Interviewer: The target is an antibiotic biosynthesis monooxygenase from Neokomagataea, possibly a single domain of it, with this sequence: MSHAVHVVAIIRVTPERAPELEAELARCLRDTRKEEGSVSYQISKDLEDIGRFTAVEEWASQAAFEAHLKAPHFQALAALSEKLEAKLDIMQLQPLDPAA

The starting design is an antibody Fv, numbered sequentially along each chain: VH: QVQLQESGPGLVKPSETLSLTCTVSGGSISSANHSWVRQPPGKGLEWIGYIDEDGDAYYNPSLKSRLTISVDMSKSQFSLTLSSATAADTAVYYCARGPAFIFFSDFAYWGQGTLVTVSS VL: DIVMTQSPLSLPVTPGEPASISCRSSQSLQPGGGLLRLAWYLQKPGQSPQLLIYLGSIQLSGVPDRFSGSGSGTDFTLKISRVEAEDVGVYYCMQGGTNPPTFGQGTRLEIK

Predicted starting complex, target first:
Amino acid sequence: MSHAVHVVAIIRVTPERAPELEAELARCLRDTRKEEGSVSYQISKDLEDIGRFTAVEEWASQAAFEAHLKAPHFQALAALSEKLEAKLDIMQLQPLDPAA
Amino acid sequence: QVQLQESGPGLVKPSETLSLTCTVSGGSISSANHSWVRQPPGKGLEWIGYIDEDGDAYYNPSLKSRLTISVDMSKSQFSLTLSSATAADTAVYYCARGPAFIFFSDFAYWGQGTLVTVSS
Amino acid sequence: DIVMTQSPLSLPVTPGEPASISCRSSQSLQPGGGLLRLAWYLQKPGQSPQLLIYLGSIQLSGVPDRFSGSGSGTDFTLKISRVEAEDVGVYYCMQGGTNPPTFGQGTRLEIK
Repeated sequence: MSHAVHVVAIIRVTPERAPELEAELARCLRDTRKEEGSVSYQISKDLEDIGRFTAVEEWASQAAFEAHLKAPHFQALAALSEKLEAKLDIMQLQPLDPAA
Repeated sequence: QVQLQESGPGLVKPSETLSLTCTVSGGSISSANHSWVRQPPGKGLEWIGYIDEDGDAYYNPSLKSRLTISVDMSKSQFSLTLSSATAADTAVYYCARGPAFIFFSDFAYWGQGTLVTVSS
Repeated sequence: DIVMTQSPLSLPVTPGEPASISCRSSQSLQPGGGLLRLAWYLQKPGQSPQLLIYLGSIQLSGVPDRFSGSGSGTDFTLKISRVEAEDVGVYYCMQGGTNPPTFGQGTRLEIK
């Protein structure tokens, strides 16, 4: 039985480069939501830092998340991020269980 | 295109300090982690340490007491010093750089390497 | 430190045939699950190492499809589906999830 995978990613770029990154993030967001293993996927702009974007993600399995990392739309984002010298931090998370 | 080039003396006397510099071109030194990795002749690879985009250095515990890694942002260079050199420090020294994504020690870019011999 | 152990240390291969290199870690690289921070490098004769595979199974852009990585926990494998003459060199696995990052001792792939 596969376990859900929870991810937060933070992407930072200089303010001058943020509009170009945002356009690619919007494309990646649309294509990622079409992936079979995407349970939820949202990318948001930071209201106090125009160069920061946050992705909140849930994947049906580790295999689904790993398939996402190989997808053409993710690879395109990675290539642009390298060109723009953007910094990406990825955290894979365990949700806290409220039933103690 | 990001390129890395090591420079420094190829010969160091025992007990003296080994010093190397890596020059980064084609990309900003502050946009990635940069590492030193060494390889004794005919042997495997050993990670020495890295410096992050904020200028904070992290060291292999086995070398930490003798090791300093620093960055000069204005020259686009980062440097290695290893004090109290011994014959065991004879190796090819590589500088390396990670990709834009944060993978702790993935080294997507490497310099050519420079041999440093510690004469015994 | 996490010890990375490769086998075989020497791997003679006939061109066109498959090759498989094993890497085993002294403790799990996925304690509690999560991302597998394991990489594979090739060092061709006289050259610097080059990254082939990261996160256990993801090919770096430009790496031929014949290279694939697999495994989890403590057991990892690099496969070359059809060895070509340009694949000659020493292959290293490396873990990057626990400081210090550590390399396997290397597997020398040779054409026989």

How does it sit on the target?

Designer: The structures and outcomes here are all computed predictions, judged at the interface, and none is measured. Heavy F101, in CDR-H3, rests against the target's F74, A78 and L88, and heavy I102 also meets L88. The target's helical E82 makes hydrogen bonds with heavy Y109 and the backbone of heavy A100. Heavy S28 and S31 meet the target's loop residue E85, while heavy E53 forms a salt bridge with K87. Light L35 lies against the target's F65, with a backbone hydrogen bond to Q92, and light I58 covers L69 and K70.

Interviewer: The first trial is light G34D, in CDR-L1. What happens?

Designer: The calculation rates it about level with the start, which remains the running best. The glycine only grazes the target's Q62 and Q92, whereas the aspartate settles against Q92. That closer contact brings no evident benefit, perhaps because the new charge finds no salt-bridge partner.

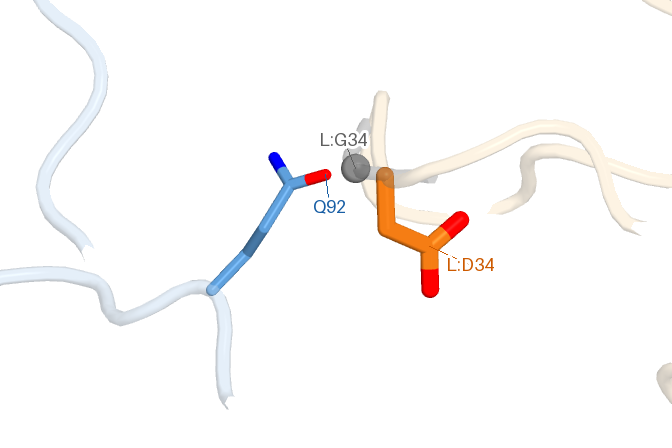
Light G34D beside the target's Q92, with the old side chain in gray, the new one in orange and target residues in blue. These views use one predicted model apiece and draw its polar contacts as dashes; some don't hold up in repeat predictions, and the text doesn't count them.

Interviewer: What about heavy A100F, in CDR-H3?

Designer: It makes little difference in silico and is not kept. The alanine's backbone hydrogen bond to the target's E82 gives way to one with the backbone of L88, and the ring lies along E82, E85 and A86. Light Q30 gains a hydrogen bond to the target's E66, but heavy S31 leaves E85 and light I58 leaves K70. The gains and losses seem to cancel.

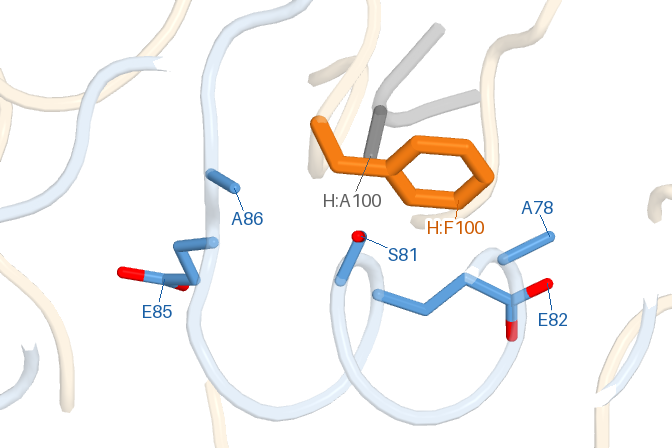
Heavy A100F with the target's A78, S81, E82, E85 and A86.

Interviewer: And heavy A108L, further along that loop?

Designer: This one outperforms the start in silico and becomes the running best. The alanine has no consistent contact with the target, while the longer leucine just reaches E82. So light a touch hardly explains the gain, though leucine might cover part of the glutamate's nonpolar stem or support the loop.

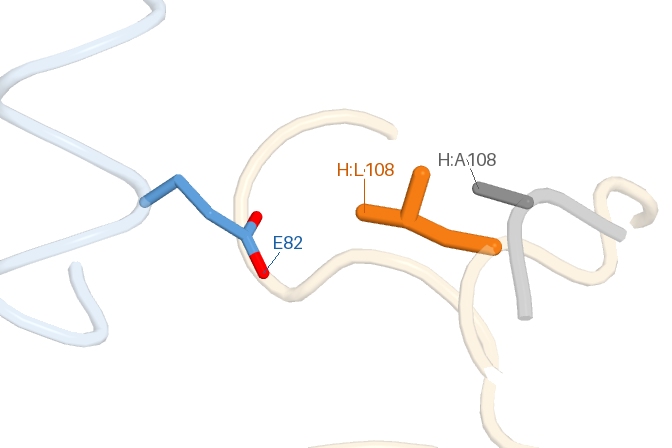
Heavy A108L near the target's E82.

Interviewer: How does heavy F101G fare?

Designer: The calculation disfavors it, so the phenylalanine stays. In the running best, that residue nestles against the target's F74, A78, S81 and L88, and its backbone bonds to E82. Glycine merely brushes K87, L88 and D89, and the binder shifts position. Light Y54 picks up E82 and heavy A100 meets K87, but heavy S28 and S31 lose E85, and A100 loses its bond to E82. I infer that the ring anchors the binder in a largely hydrophobic patch.

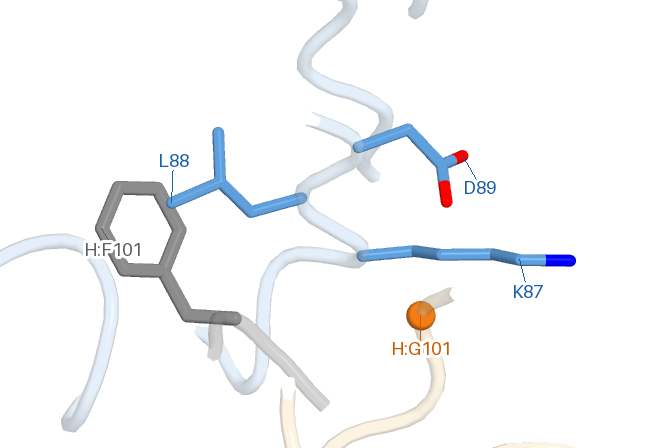
Heavy F101G with the target's K87, L88 and D89, the old binder overlaid on the new pose.

Interviewer: What does heavy A100S do?

Designer: It comes out roughly even in the calculation, and the running best is unchanged. Like alanine, serine bonds to the target's E82 through its backbone and leans on E85. Heavy L108 moves closer to E82 while heavy F103 leaves K87. The added hydroxyl has no apparent job here.

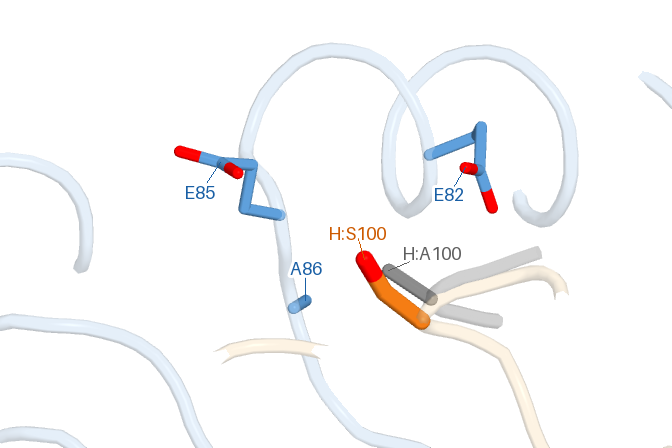
Heavy A100S with the target's E82, E85 and A86.

Interviewer: Suppose heavy P99V and heavy F101I come together?

Designer: The pair underperforms in silico and is dropped. Position 99 swaps a faint touch on the target's E82 for one on A86. Isoleucine at 101 keeps L88 but gives up F74, A78, S81 and the backbone bond to E82. Heavy A100 also loses E82 and E85, and heavy S31 loses E85. A smaller, branched side chain probably cannot span the ring's patch, but the valine may share the blame.

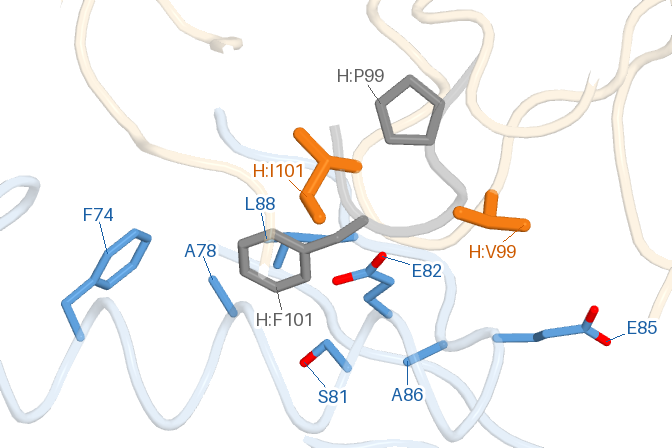
Heavy F101I and P99V with the target's F74, A78, S81, E82, E85, A86 and L88.

Interviewer: How about heavy S31A, in CDR-H1, with heavy P99G?

Designer: Together they are favored by the calculation, and both enter the running best. Alanine at 31 rests on the target's E85 as serine does, and glycine at 99 skims E82 as proline does. Heavy A100 now presses against E82, while heavy F101 loses its backbone bond there and heavy F103 leaves K87. Glycine's flexibility may let CDR-H3 settle differently, but the contacts give no clear explanation, and neither mutation can be credited alone.

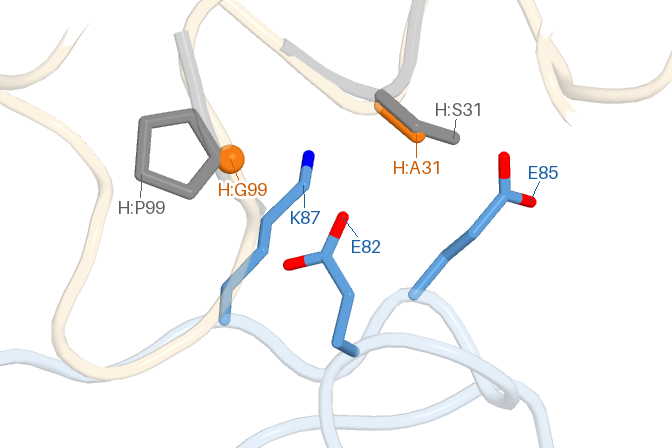
Heavy S31A and P99G with the target's E82, E85 and K87.

Interviewer: What comes of heavy F104Q, in CDR-H3?

Designer: It outperforms the running best in silico and takes its place. Both side chains make only glancing contact with the target's L88. Elsewhere, heavy F103 comes to rest on E82, the backbone of light G34 bonds to Q92, and light S57 bonds to K70. The benefit looks indirect: replacing a bulky ring that does little at the interface may let both chains seat better.

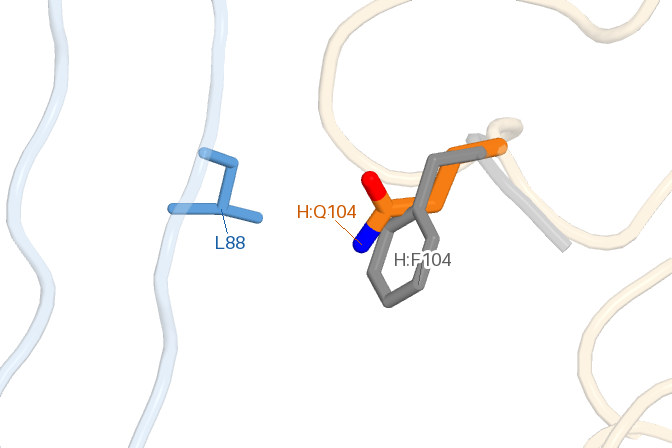
Heavy F104Q beside the target's L88.

Interviewer: On that design, what about heavy F101G with light G33N?

Designer: The combination is disfavored by the calculation, and neither mutation is kept. Heavy F101 by now touches the target's I11, F74, L77, A78, S81 and L88, and glycine retains only its backbone hydrogen bond with A86. Light position 33 trades a backbone bond to Q62 for contact with I90. Light I58 gains Q75, but the backbone bonds from heavy A100 to E82 and light G34 to Q92 disappear. The earlier F101G trial makes the missing ring a likely cause, leaving the asparagine's effect uncertain.

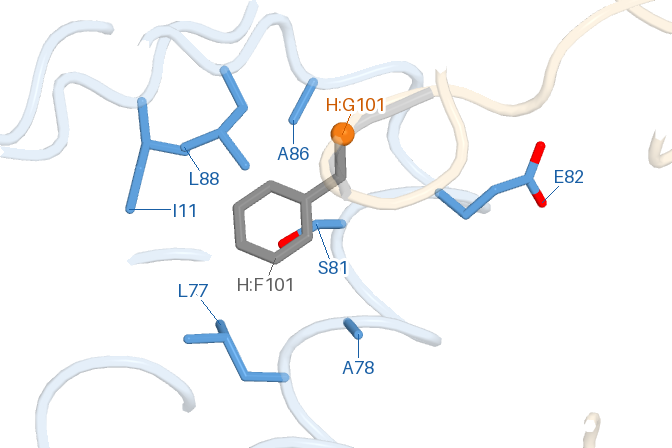
Heavy F101G with the target's I11, L77, A78, S81, E82, A86 and L88.

Interviewer: And heavy A100S in this newer background?

Designer: Here it underperforms in silico, so alanine stays. Serine keeps the backbone bond to the target's E82 and the contact with E85, and adds a hydrogen bond to the backbone of A86, but no longer lies snugly against E82. Heavy S30 and F101 gain backbone bonds to K87 and E82 respectively. However, F101 loses F74, heavy F103 loses A78, and heavy Y109 loses its bond to E82. The new bonds may come at the expense of packing, which would explain why a previously neutral mutation now carries a cost.

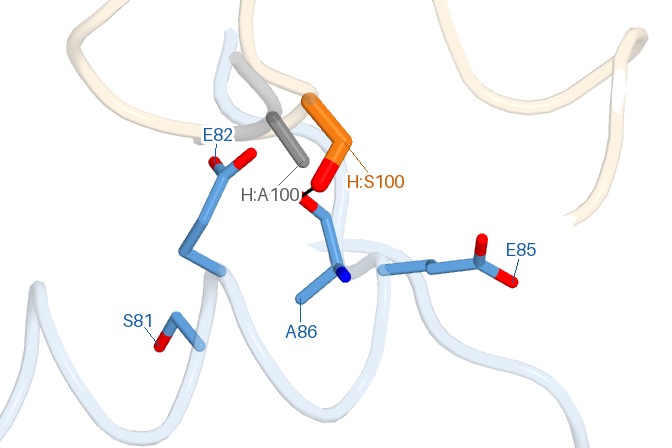
Heavy A100S with the target's S81, E82, E85 and A86.

Interviewer: What happens with heavy R97N, at the base of CDR-H3?

Designer: The calculation disfavors it, and the running best holds. Arginine forms a salt bridge with the target's E85, while the shorter, neutral asparagine makes no lasting contact. Heavy S30 and light G34 gain backbone bonds to K87 and Q62, but heavy A100 loses its bond to E82, F101 loses F74 and F103 loses A78. The charge pair plausibly helps hold the whole loop in place.

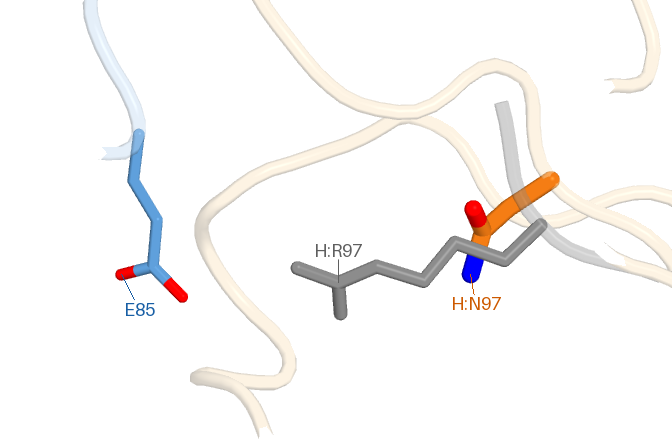
Heavy R97N near the target's E85.

Interviewer: How does heavy F101Y do alongside light L35N?

Designer: That design underperforms by a wide margin in silico and is set aside. In the running best, heavy F101 occupies its hydrophobic patch and light L35 lies against the target's F65 and I90. With both mutations, no reliable pose emerges, so I cannot describe new contacts. Each puts a polar group at a greasy site, but this trial cannot separate their effects.

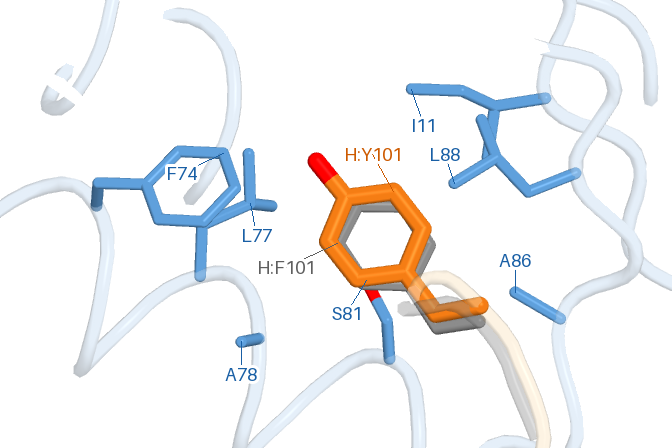
Heavy F101Y with the target's I11, F74, L77, A78, S81, A86 and L88.

Interviewer: And heavy F101Y alone?

Designer: It is also disfavored by the calculation, though less severely, and is not kept. Tyrosine retains all the phenylalanine's contacts, and heavy I102 even gains the target's F74, so the contacts don't explain the decline. Burying a hydroxyl among nonpolar residues may be costly. The comparison also suggests that light L35N adds to the damage in the pair.

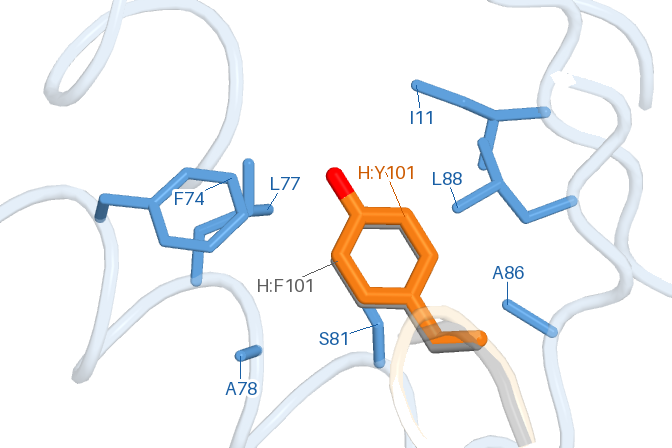
Heavy F101Y alone, with the target's I11, F74, L77, A78, S81, A86 and L88.

Interviewer: What about heavy F101D?

Designer: The calculation strongly disfavors it, so phenylalanine remains. Where the ring gives broad contact with the target, aspartate leaves no dependable pose at all. A short, charged side chain presumably cannot fill the hydrophobic patch, and the target's nearby E82 may repel it.

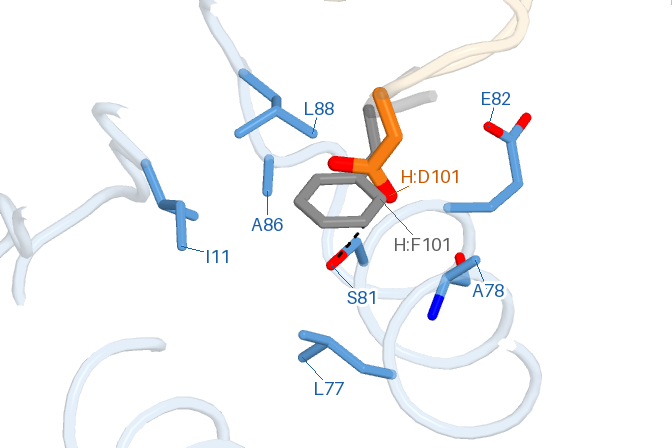
Heavy F101D with the target's I11, L77, A78, S81, E82, A86 and L88.

Interviewer: And heavy Y109F with light L55Y, in CDR-L2?

Designer: These underperform in silico, and the running best stands. Without its hydroxyl, heavy position 109 loses the hydrogen bond to the target's E82 and scarcely reaches it. Tyrosine at light 55 makes fuller contact with L69 than leucine does. Among other rearrangements, heavy F101 gains A86 and a backbone bond to E82 but leaves F74 and L77. The missing hydroxyl is a reasonable suspect, although neither mutation is isolated.

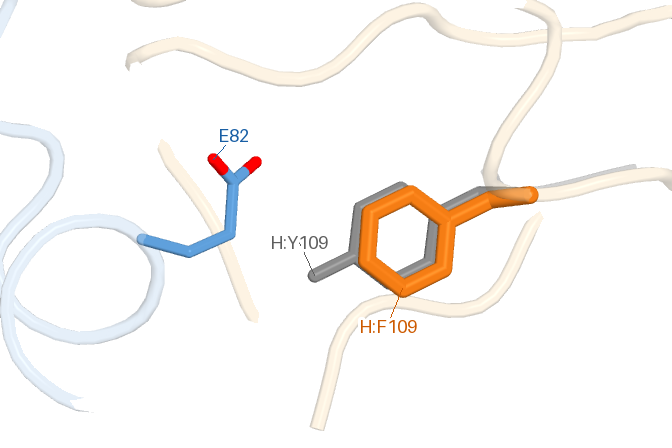
Heavy Y109F beside the target's E82.

Interviewer: Which design is best overall?

Designer: The one carrying heavy S31A, P99G, F104Q and A108L, with the light chain unchanged. It far outperforms the start in silico and has a confidently predicted interface, though whether it really binds is unknown. Its sequence is: VH: QVQLQESGPGLVKPSETLSLTCTVSGGSISAANHSWVRQPPGKGLEWIGYIDEDGDAYYNPSLKSRLTISVDMSKSQFSLTLSSATAADTAVYYCARGGAFIFQSDFLYWGQGTLVTVSS VL: DIVMTQSPLSLPVTPGEPASISCRSSQSLQPGGGLLRLAWYLQKPGQSPQLLIYLGSIQLSGVPDRFSGSGSGTDFTLKISRVEAEDVGVYYCMQGGTNPPTFGQGTRLEIK

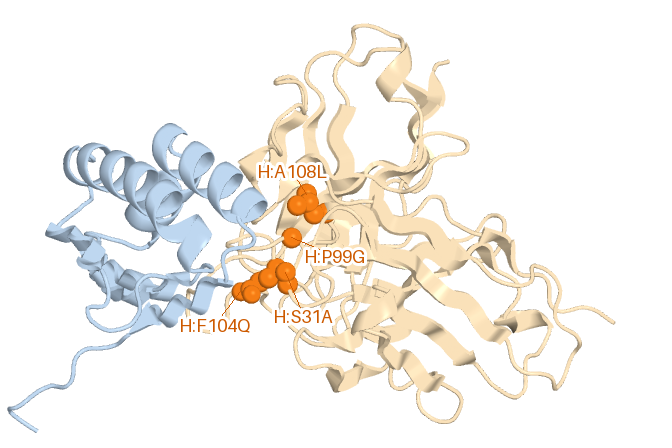
The whole final complex, with the target in pale blue, the binder in pale orange and side chains that differ from the start as orange spheres.

Interviewer: So what does this target want from a binder?

Designer: The predictions favor phenylalanine at heavy 101, set against the target's I11, F74, L77, A78, S81 and L88. Around it, they favor arginine at heavy 97 for E85, and retain heavy E53 opposite K87 and the hydroxyl of heavy Y109 on E82. Heavy A100, F103 and L108 supply nonpolar contact with E82. On the light chain, hydrophobic L35 covers the target's F65 and I90, I58 covers L69 and K70, and hydrogen bonds reach Q62, E66, K70 and Q92.

The modelled gains come from the margins: leucine at heavy 108, glutamine at heavy 104, and alanine at heavy 31 together with glycine at 99. The predictions argue against shrinking heavy 101 or making it polar or charged, against removing the salt bridge to E85, and probably against a polar light 35. They also caution against adding a hydrogen bond, as serine at heavy 100 can, when the surrounding hydrophobic packing loosens in exchange.